Q: What are the two sequences?

A: The target is ribosome maturation factor RimM from a Chloroflexota bacterium, possibly a single domain of it: MEDDFLIVGRVLAPWGLRGDLKSEVITDFPQRFAPNSKVYIDGIAMTIERSRFQKGNVILKLAGIDSIEQVEPLRNKYLKVPQSEAIPLENDQYYHHQLIGLEVITSRGKQIGSIADILPTGSNDVYVVKGNGKEYLIPAINDVVVQIDLDKGIMIIEEIKDLL

The starting minibinder is: DEELYEELDDIYEELDDIDDELLEGGYKDKKAIKIGLKKYQIVYKKMDRVVIKITGGKYNPSPYSEIDTRIKKVKRLQ

Backbone model:
């Protein structure tokens, strides 16, 4: 029962008059709160109609919950997803917050700087790496990014001549 | 009408901003607490005006209980 579910949030309070609620975010996967996603409260599936993030919380509108009175019984209840629907972060999938601040080191051991920003593009992200008064734009592609070690707080890149 | 609901969203965000200001001081900064309590009372009046406009005078006390709970919590921590 509880062994089959992961907690992804907790209902904190009603928001407004039309059934919106504020929930704590307990997952590093914000797409769990995307519209049309399902979450479970007390084992009951609830479809998310809309969501928006606000200061580390999420404001949710759940299908069928249309008033403050319907939200009040949900206060302090956990939002859960089945483990079978959990999305593991594996094989080069990382959230931006996991990458900001990583130390960038070349495959030959040279420290380049730290990731300060990530610029999304249509095909791949670009890491903005700042160090020693310089700024580098590192494309997030397999030929360039060799390894990401979140436990050590580092990203290893290939020393490609025109990149640096 | 959607403008009134947007205004209500802003009021809820203002409540969260006041909460954050008090949290920064660990609920121990007496000057910040006094200011925060005044801000909660101002937000209460704003919410009351907006809620009356939305509901046509059909009062719903649940939005006010969120502010009342915050005020009681802060007063107990003094």
């Amino acid at each position: 029962m509880e062994d089959d579910f992961l907690i992804v949030g907790r209902v904190l309070a009603p928001w407004g008059l039309r059934g919106d609620l504020k929930s704590e975010v307990i997952t590093d996967f914000p797409q769990r709160f995307a519209p049309n996603s399902k979450v479970y409260i007390d084992g009951i599936a609830m479809t998310i109609e809309r969501s928006r993030f606000q200061k580390g919380n999420v404001i949710l509108k759940l299908a069928g919950i249309d008033s403050i009175e319907q939200v009040e019984p949900l206060r302090n209840k956990y939002l859960k997803v089945p483990q079978s629907e959990a999305i593991p972060l594996e094989n080069d999938q990382y959230y931006h917050h996991q990458l900001i601040g990583l130390e960038v080191i070349t495959s030959r051991g040279k420290q380049i700087g730290s990731i300060a920003d990530i610029l999304p593009t249509g095909s791949n992200d670009v890491y903005v790496v700042k160090g020693n008064g310089k700024e580098y734009l590192i494309p997030a592609i397999n030929d360039v990014v060799v390894q990401i070690d979140l436990d050590k707080g580092i990203m290893i890149i290939e020393e490609i001549k025109d990149l640096l | 009408d959607e403008e009134l609901y947007e205004e209500l969203d802003d009021i809820y965000e203002e409540l969260d901003d006041i909460d954050d200001e008090l949290l920064e001081g660990g609920y121990k900064d007496k000057k910040a607490i006094k200011i925060g309590l005044k801000k909660y009372q101002i937000v209460y009046k704003k919410m009351d005006r907006v809620v009356i406009k939305i509901t046509g005078g059909k009062y719903n006390p649940s939005p006010y209980s969120e502010i009342d709970t915050r005020i009681k919590k802060v007063k107990r921590l003094q």

Q: Where do they meet?

A: The target offers a loop running through W15, G16, L17 and R18, basic residues K22, R52, K55 and R75, and a helical patch at I68, E69 and E72. Binder helix 1 lies along the loop and pairs acids with several of those bases, while helix 3 covers L17 and I68. Every structure, gain, loss and tie here is a computed estimate, not a measurement.

Q: With the start as the baseline, what does E13S+S62L do? Binder E13 rests on target W15 and pairs with R52; binder S62 touches target I68.

A: This candidate underperforms in silico and has no reliable pose. Losing a salt bridge may cost something, but the two mutations can't be separated here.

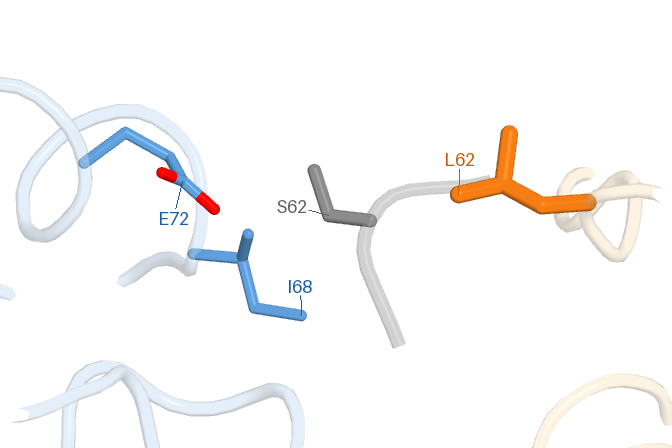
S62L overlaid on the earlier pose near target I68 and E72, with the old side chain gray, the new one orange and target residues blue. Dashes in these pictures mark polar contacts in a single prediction; a bond that most other predictions lack is treated as absent in the text.

Q: And E2L+D9G? Binder E2 pairs with target R18, while D9 hydrogen-bonds to target W15 and pairs with R52.

A: It underperforms badly in silico, and its placement is uncertain. Two charge pairs become impossible, and glycine may also loosen helix 1.

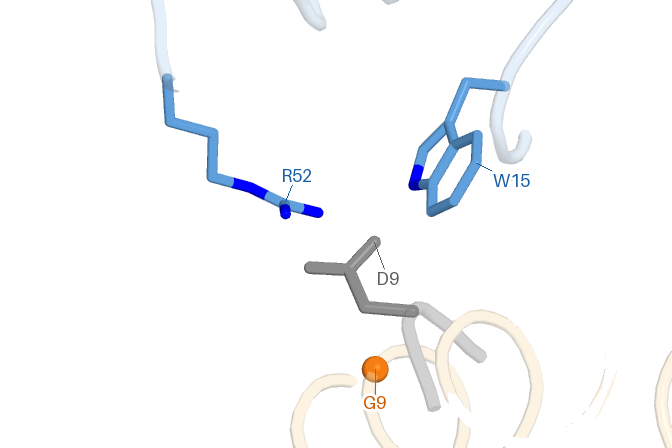
D9G overlaid on the earlier pose, with target W15 and R52.

Q: What about L8V+E13S+S62L? This adds a mutation at binder L8, which lies against target G16 and L17.

A: It outperforms the baseline in silico by a wide margin and replaces it. V8 keeps target L17, S13 only grazes W15, and L62 spreads across I68, E69 and E72. Binder D9 swaps target R52 for R18. Since the other two mutations lost ground alone, L8V makes the difference in this combination. It may let the helices settle differently, though its own contacts don't explain the gain.

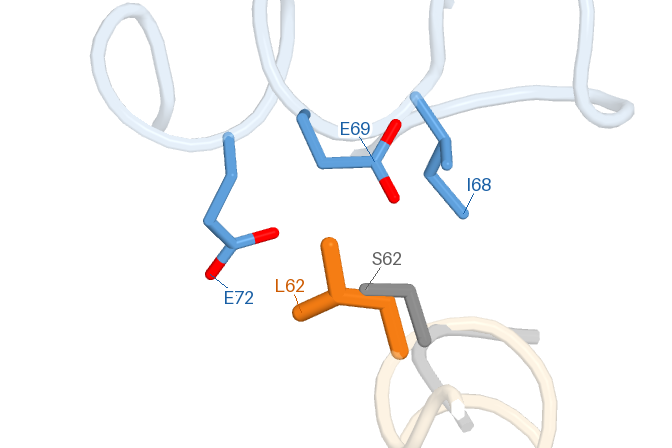
S62L beside target I68, E69 and E72.

Q: How does E6R+N60L fare? Binder E6 brushes target R18, and loop residue N60 hydrogen-bonds to target E69.

A: In silico, it underperforms. R6 still brushes R18, and L60 only skims target L17 and E69. The lost hydrogen bond or the added positive charge could be responsible.

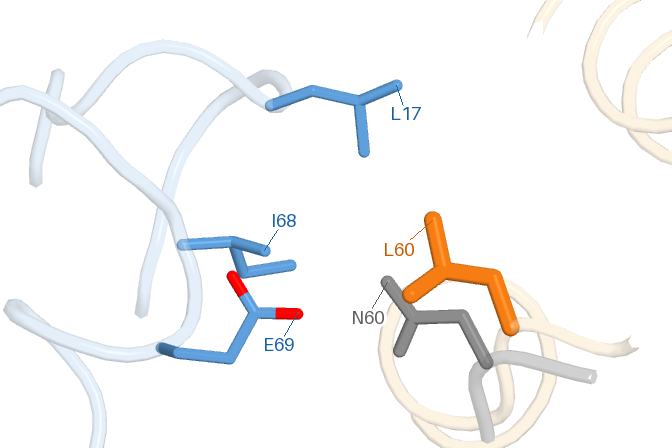
N60L with target L17, I68 and E69.

Q: And Y40L+P63V? Binder Y40, in helix 2, has no lasting target contact; P63 sits against target L17.

A: The candidate outperforms in silico and becomes the baseline. V63 stays on L17 and L40 stays off the target. Binder V8 reaches target G16, and D9 recovers its bonds to W15 and R52 while leaving R18. Either mutation might improve how the binder's helices sit.

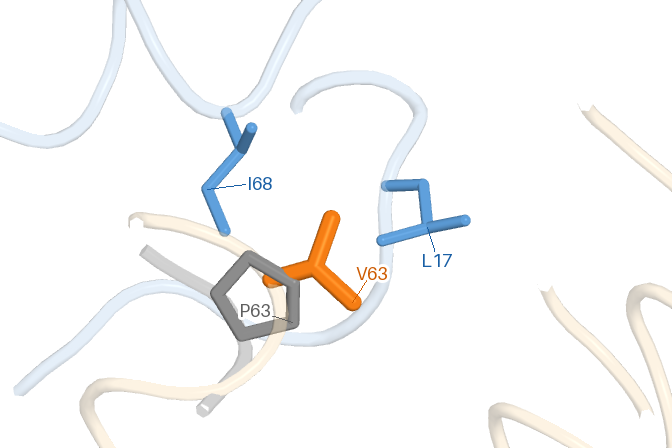
P63V near target L17 and I68.

Q: What happens with V8Y+Y12M? Binder V8 contacts target G16 and L17, and Y12 covers W15 and G16.

A: It roughly ties in silico, so the baseline stays. Y8 keeps both contacts, while M12 holds only W15. Position 8 evidently accepts a large ring, at least alongside methionine at 12.

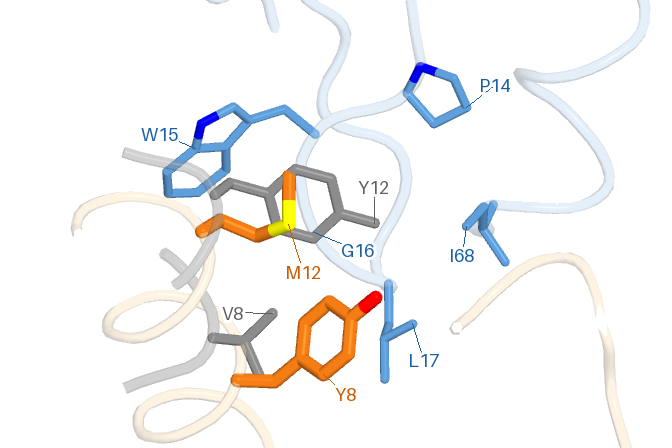
V8Y and Y12M with target W15, G16 and L17.

Q: And Y12S+S13Q? Besides binder Y12 on the loop, this alters S13, which lightly touches target W15, Q54 and K55.

A: It underperforms sharply in silico, with no dependable pose. Serine is probably too small to cover W15 as tyrosine or methionine can, though Q13 may contribute.

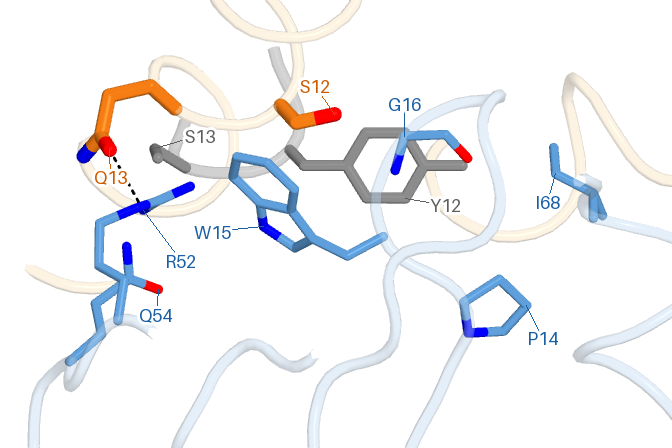
Y12S and S13Q with target W15, G16, R52 and Q54.

Q: What of D16E+L62Q? Binder D16 pairs with target K22, and L62 lies across I68, E69 and E72.

A: The pair underperforms heavily in silico. E16 keeps the salt bridge and leans on target W15, but Q62 retains only E69. Lost nonpolar cover over I68 is a plausible cause.

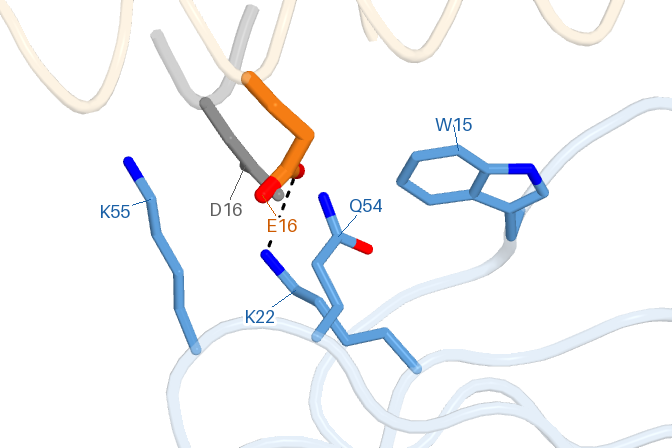
D16E among target W15, K22, Q54 and K55.

Q: And D16Y+D17Q? These binder acids pair with target K22 and K55, respectively.

A: This one underperforms in silico. Y16 packs against target A13, W15 and K22 and hydrogen-bonds to the P14 backbone. Q17 makes no lasting contact, and binder D20 also loses K55. The extra packing apparently can't repay the lost salt bridges.

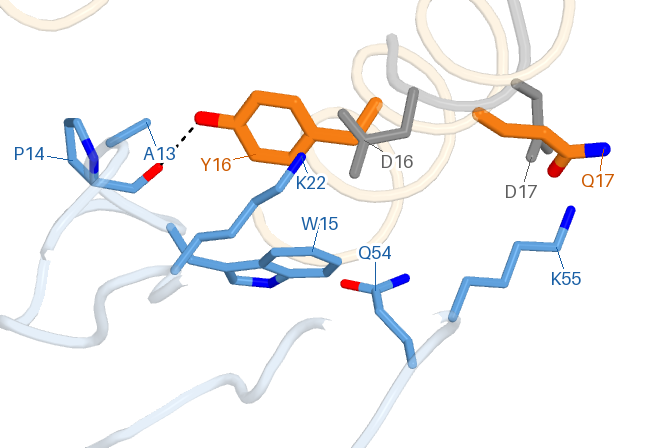
D16Y and D17Q with target A13, P14, W15, K22 and K55.

Q: What does S13E+L62Y do? Binder S13 grazes target W15, and L62 covers the I68 patch.

A: In silico, the candidate underperforms. E13 packs against W15 and regains target R52, but binder D9 shifts from R52 to R18. Y62 touches the same residues as leucine. The two acids may compete for one arginine, or tyrosine may fit less well.

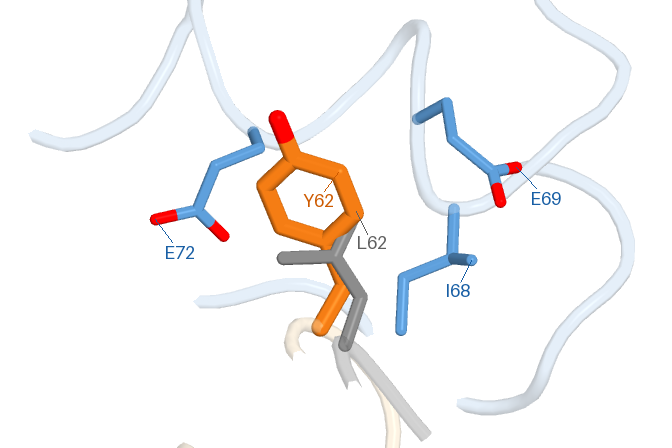
L62Y beside target I68, E69 and E72.

Q: And Y12M+L62Y+R70E? Binder Y12 covers target W15 and G16, L62 covers I68, and R70 sits near the like-charged target K22.

A: It underperforms by a large margin in silico. M12 and Y62 keep those contacts, while E70 forms no steady pair with K22. Binder E66 ends up near target E72, another acid, but the contacts don't explain so large a drop.

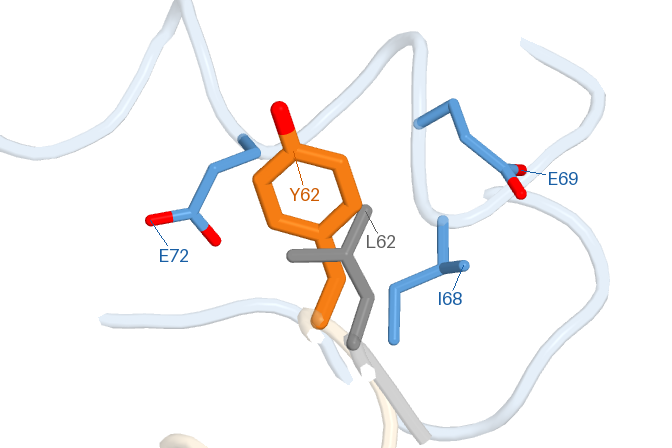
L62Y with target I68, E69 and E72.

Q: How about D9N+E66S? Binder D9 bonds to target W15 and R52, and E66 pairs with target R75.

A: It substantially underperforms in silico, leaving the pose unresolved. Neutral side chains can't form salt bridges, so both helices probably lose an anchor.

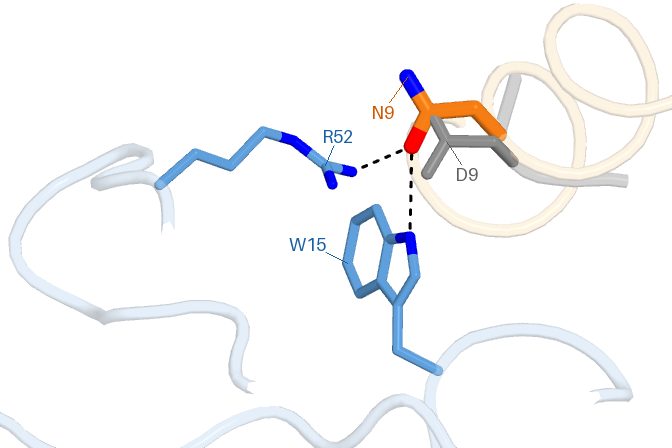
D9N near target W15 and R52.

Q: And D9K+D16M+E66D? These binder acids pair with target R52, K22 and R75, respectively.

A: The candidate underperforms severely in silico, without a trustworthy pose. Lysine would face an arginine, methionine has no charge, and aspartate has less reach than glutamate. Any of these could matter.

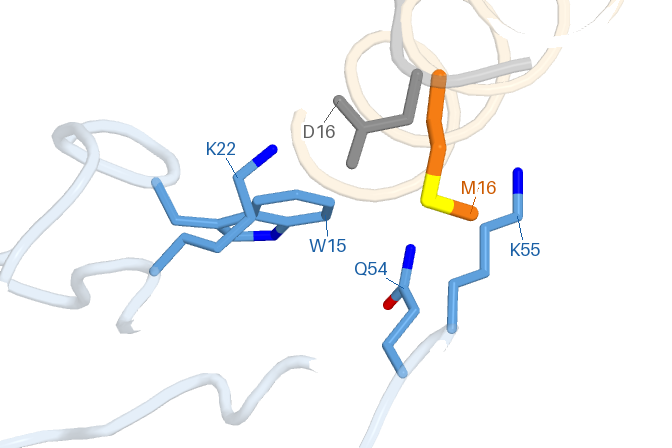
D16M overlaid on the earlier pose, with target W15, K22, Q54 and K55.

Q: What about L62K+V63L? Binder L62 lies on target I68, E69 and E72, and V63 on L17.

A: In silico it underperforms greatly. L63 keeps L17, but K62 hardly reaches I68 or E69, and binder N60 loses its hydrogen bond. Despite its acids, this patch seems to prefer nonpolar cover.

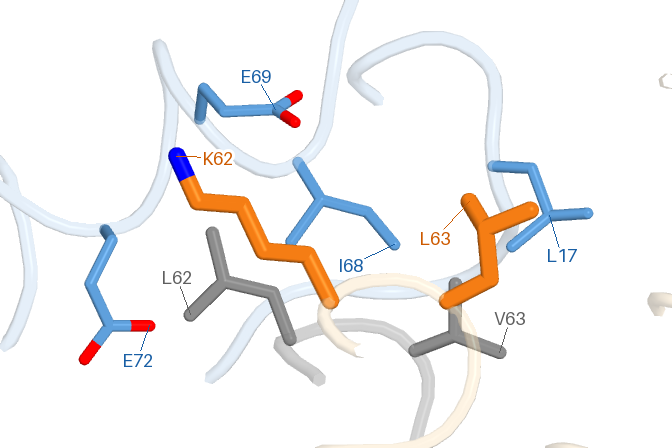
L62K and V63L with target L17, I68, E69 and E72.

Q: And L37M+E66N? Binder L37, in helix 2, has no regular target contact; E66 pairs with target R75.

A: It underperforms in silico. M37 stays off the target, and N66 merely brushes target P14 and R75. The missing salt bridge is the likelier cause.

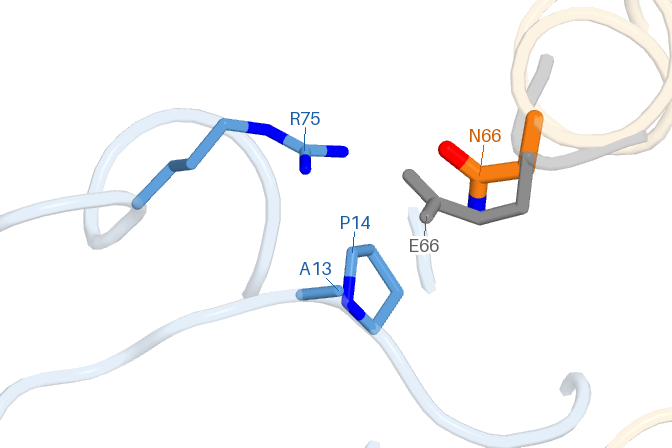
E66N near target A13, P14 and R75.

Q: What does K58N+V74L do? Neither binder K58, in a loop, nor V74, in helix 3, steadily touches the target.

A: It outperforms in silico and is the new baseline. Neither new residue engages the target, though binder N60 now packs against target E69 and binder E66 sits near E72. The effect is probably indirect, perhaps through loop shape or leucine's greater helix preference.

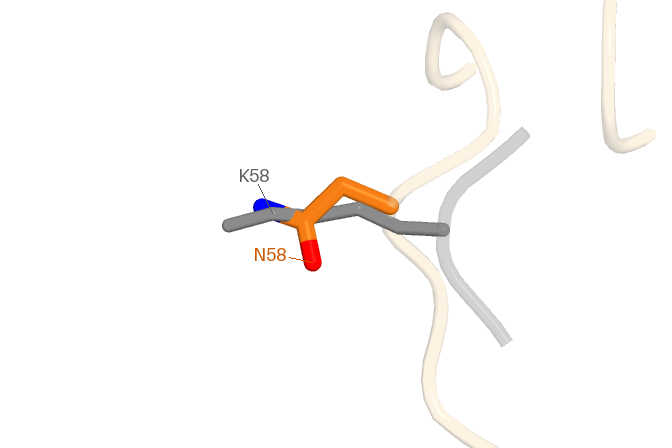
K58N, with no target residue close enough to be drawn.

Q: And E2Y+Y12M+V63L? Binder E2 pairs with target R18, Y12 covers W15 and G16, and V63 meets L17.

A: It underperforms steeply in silico, and no clear pose emerges. Y12M was tolerated in another combination, so the lost R18 pair or the bulkier L63 may matter more.

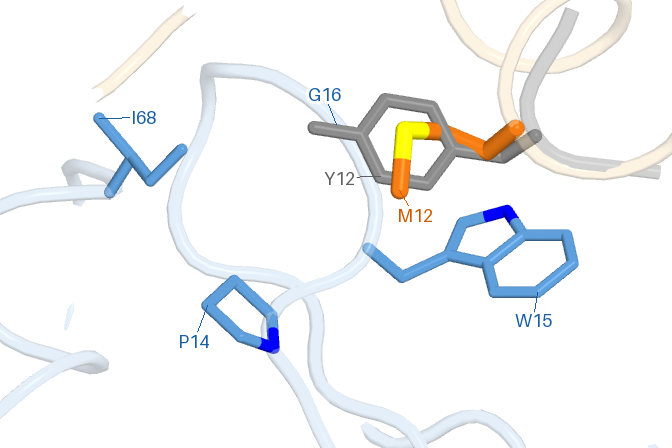
Y12M with target P14, W15, G16 and I68.

Q: Which design comes out best?

A: The one carrying L8V+E13S+Y40L+K58N+S62L+P63V+V74L, which far outperforms the start in silico and has a confidently predicted interface: DEELYEEVDDIYSELDDIDDELLEGGYKDKKAIKIGLKKLQIVYKKMDRVVIKITGGNYNPLVYSEIDTRIKKLKRLQ

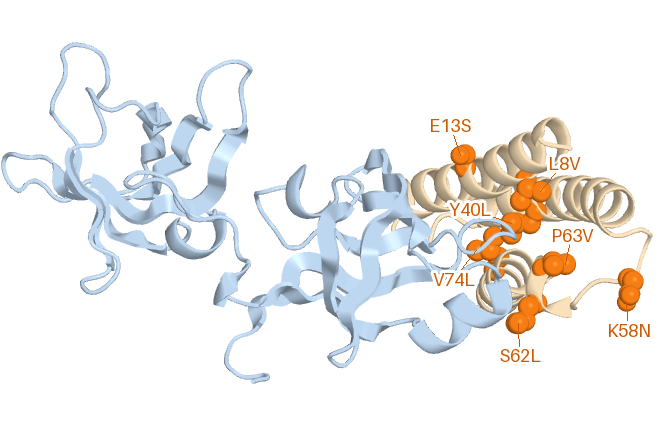
The final complex, with the target pale blue, the binder pale orange and side chains that differ from the start as orange spheres.

Q: What does this target want from a binder?

A: The predictions favor acids facing its basic residues: binder E2 at target R18, D9 at R52, D16 at K22, D17 and D20 at K55, and E66 at R75. They also favor nonpolar cover, with binder Y12 over target W15 and G16, V8 and V63 on L17, and L62 on I68. Binder N60 supplies a hydrogen bond to target E69, and a small serine suffices at 13.

They argue against stripping those acids, shrinking 12 to serine, or putting glutamine, lysine or tyrosine at 62. Because the mutations came in groups, these preferences are inferences rather than proof about any one residue.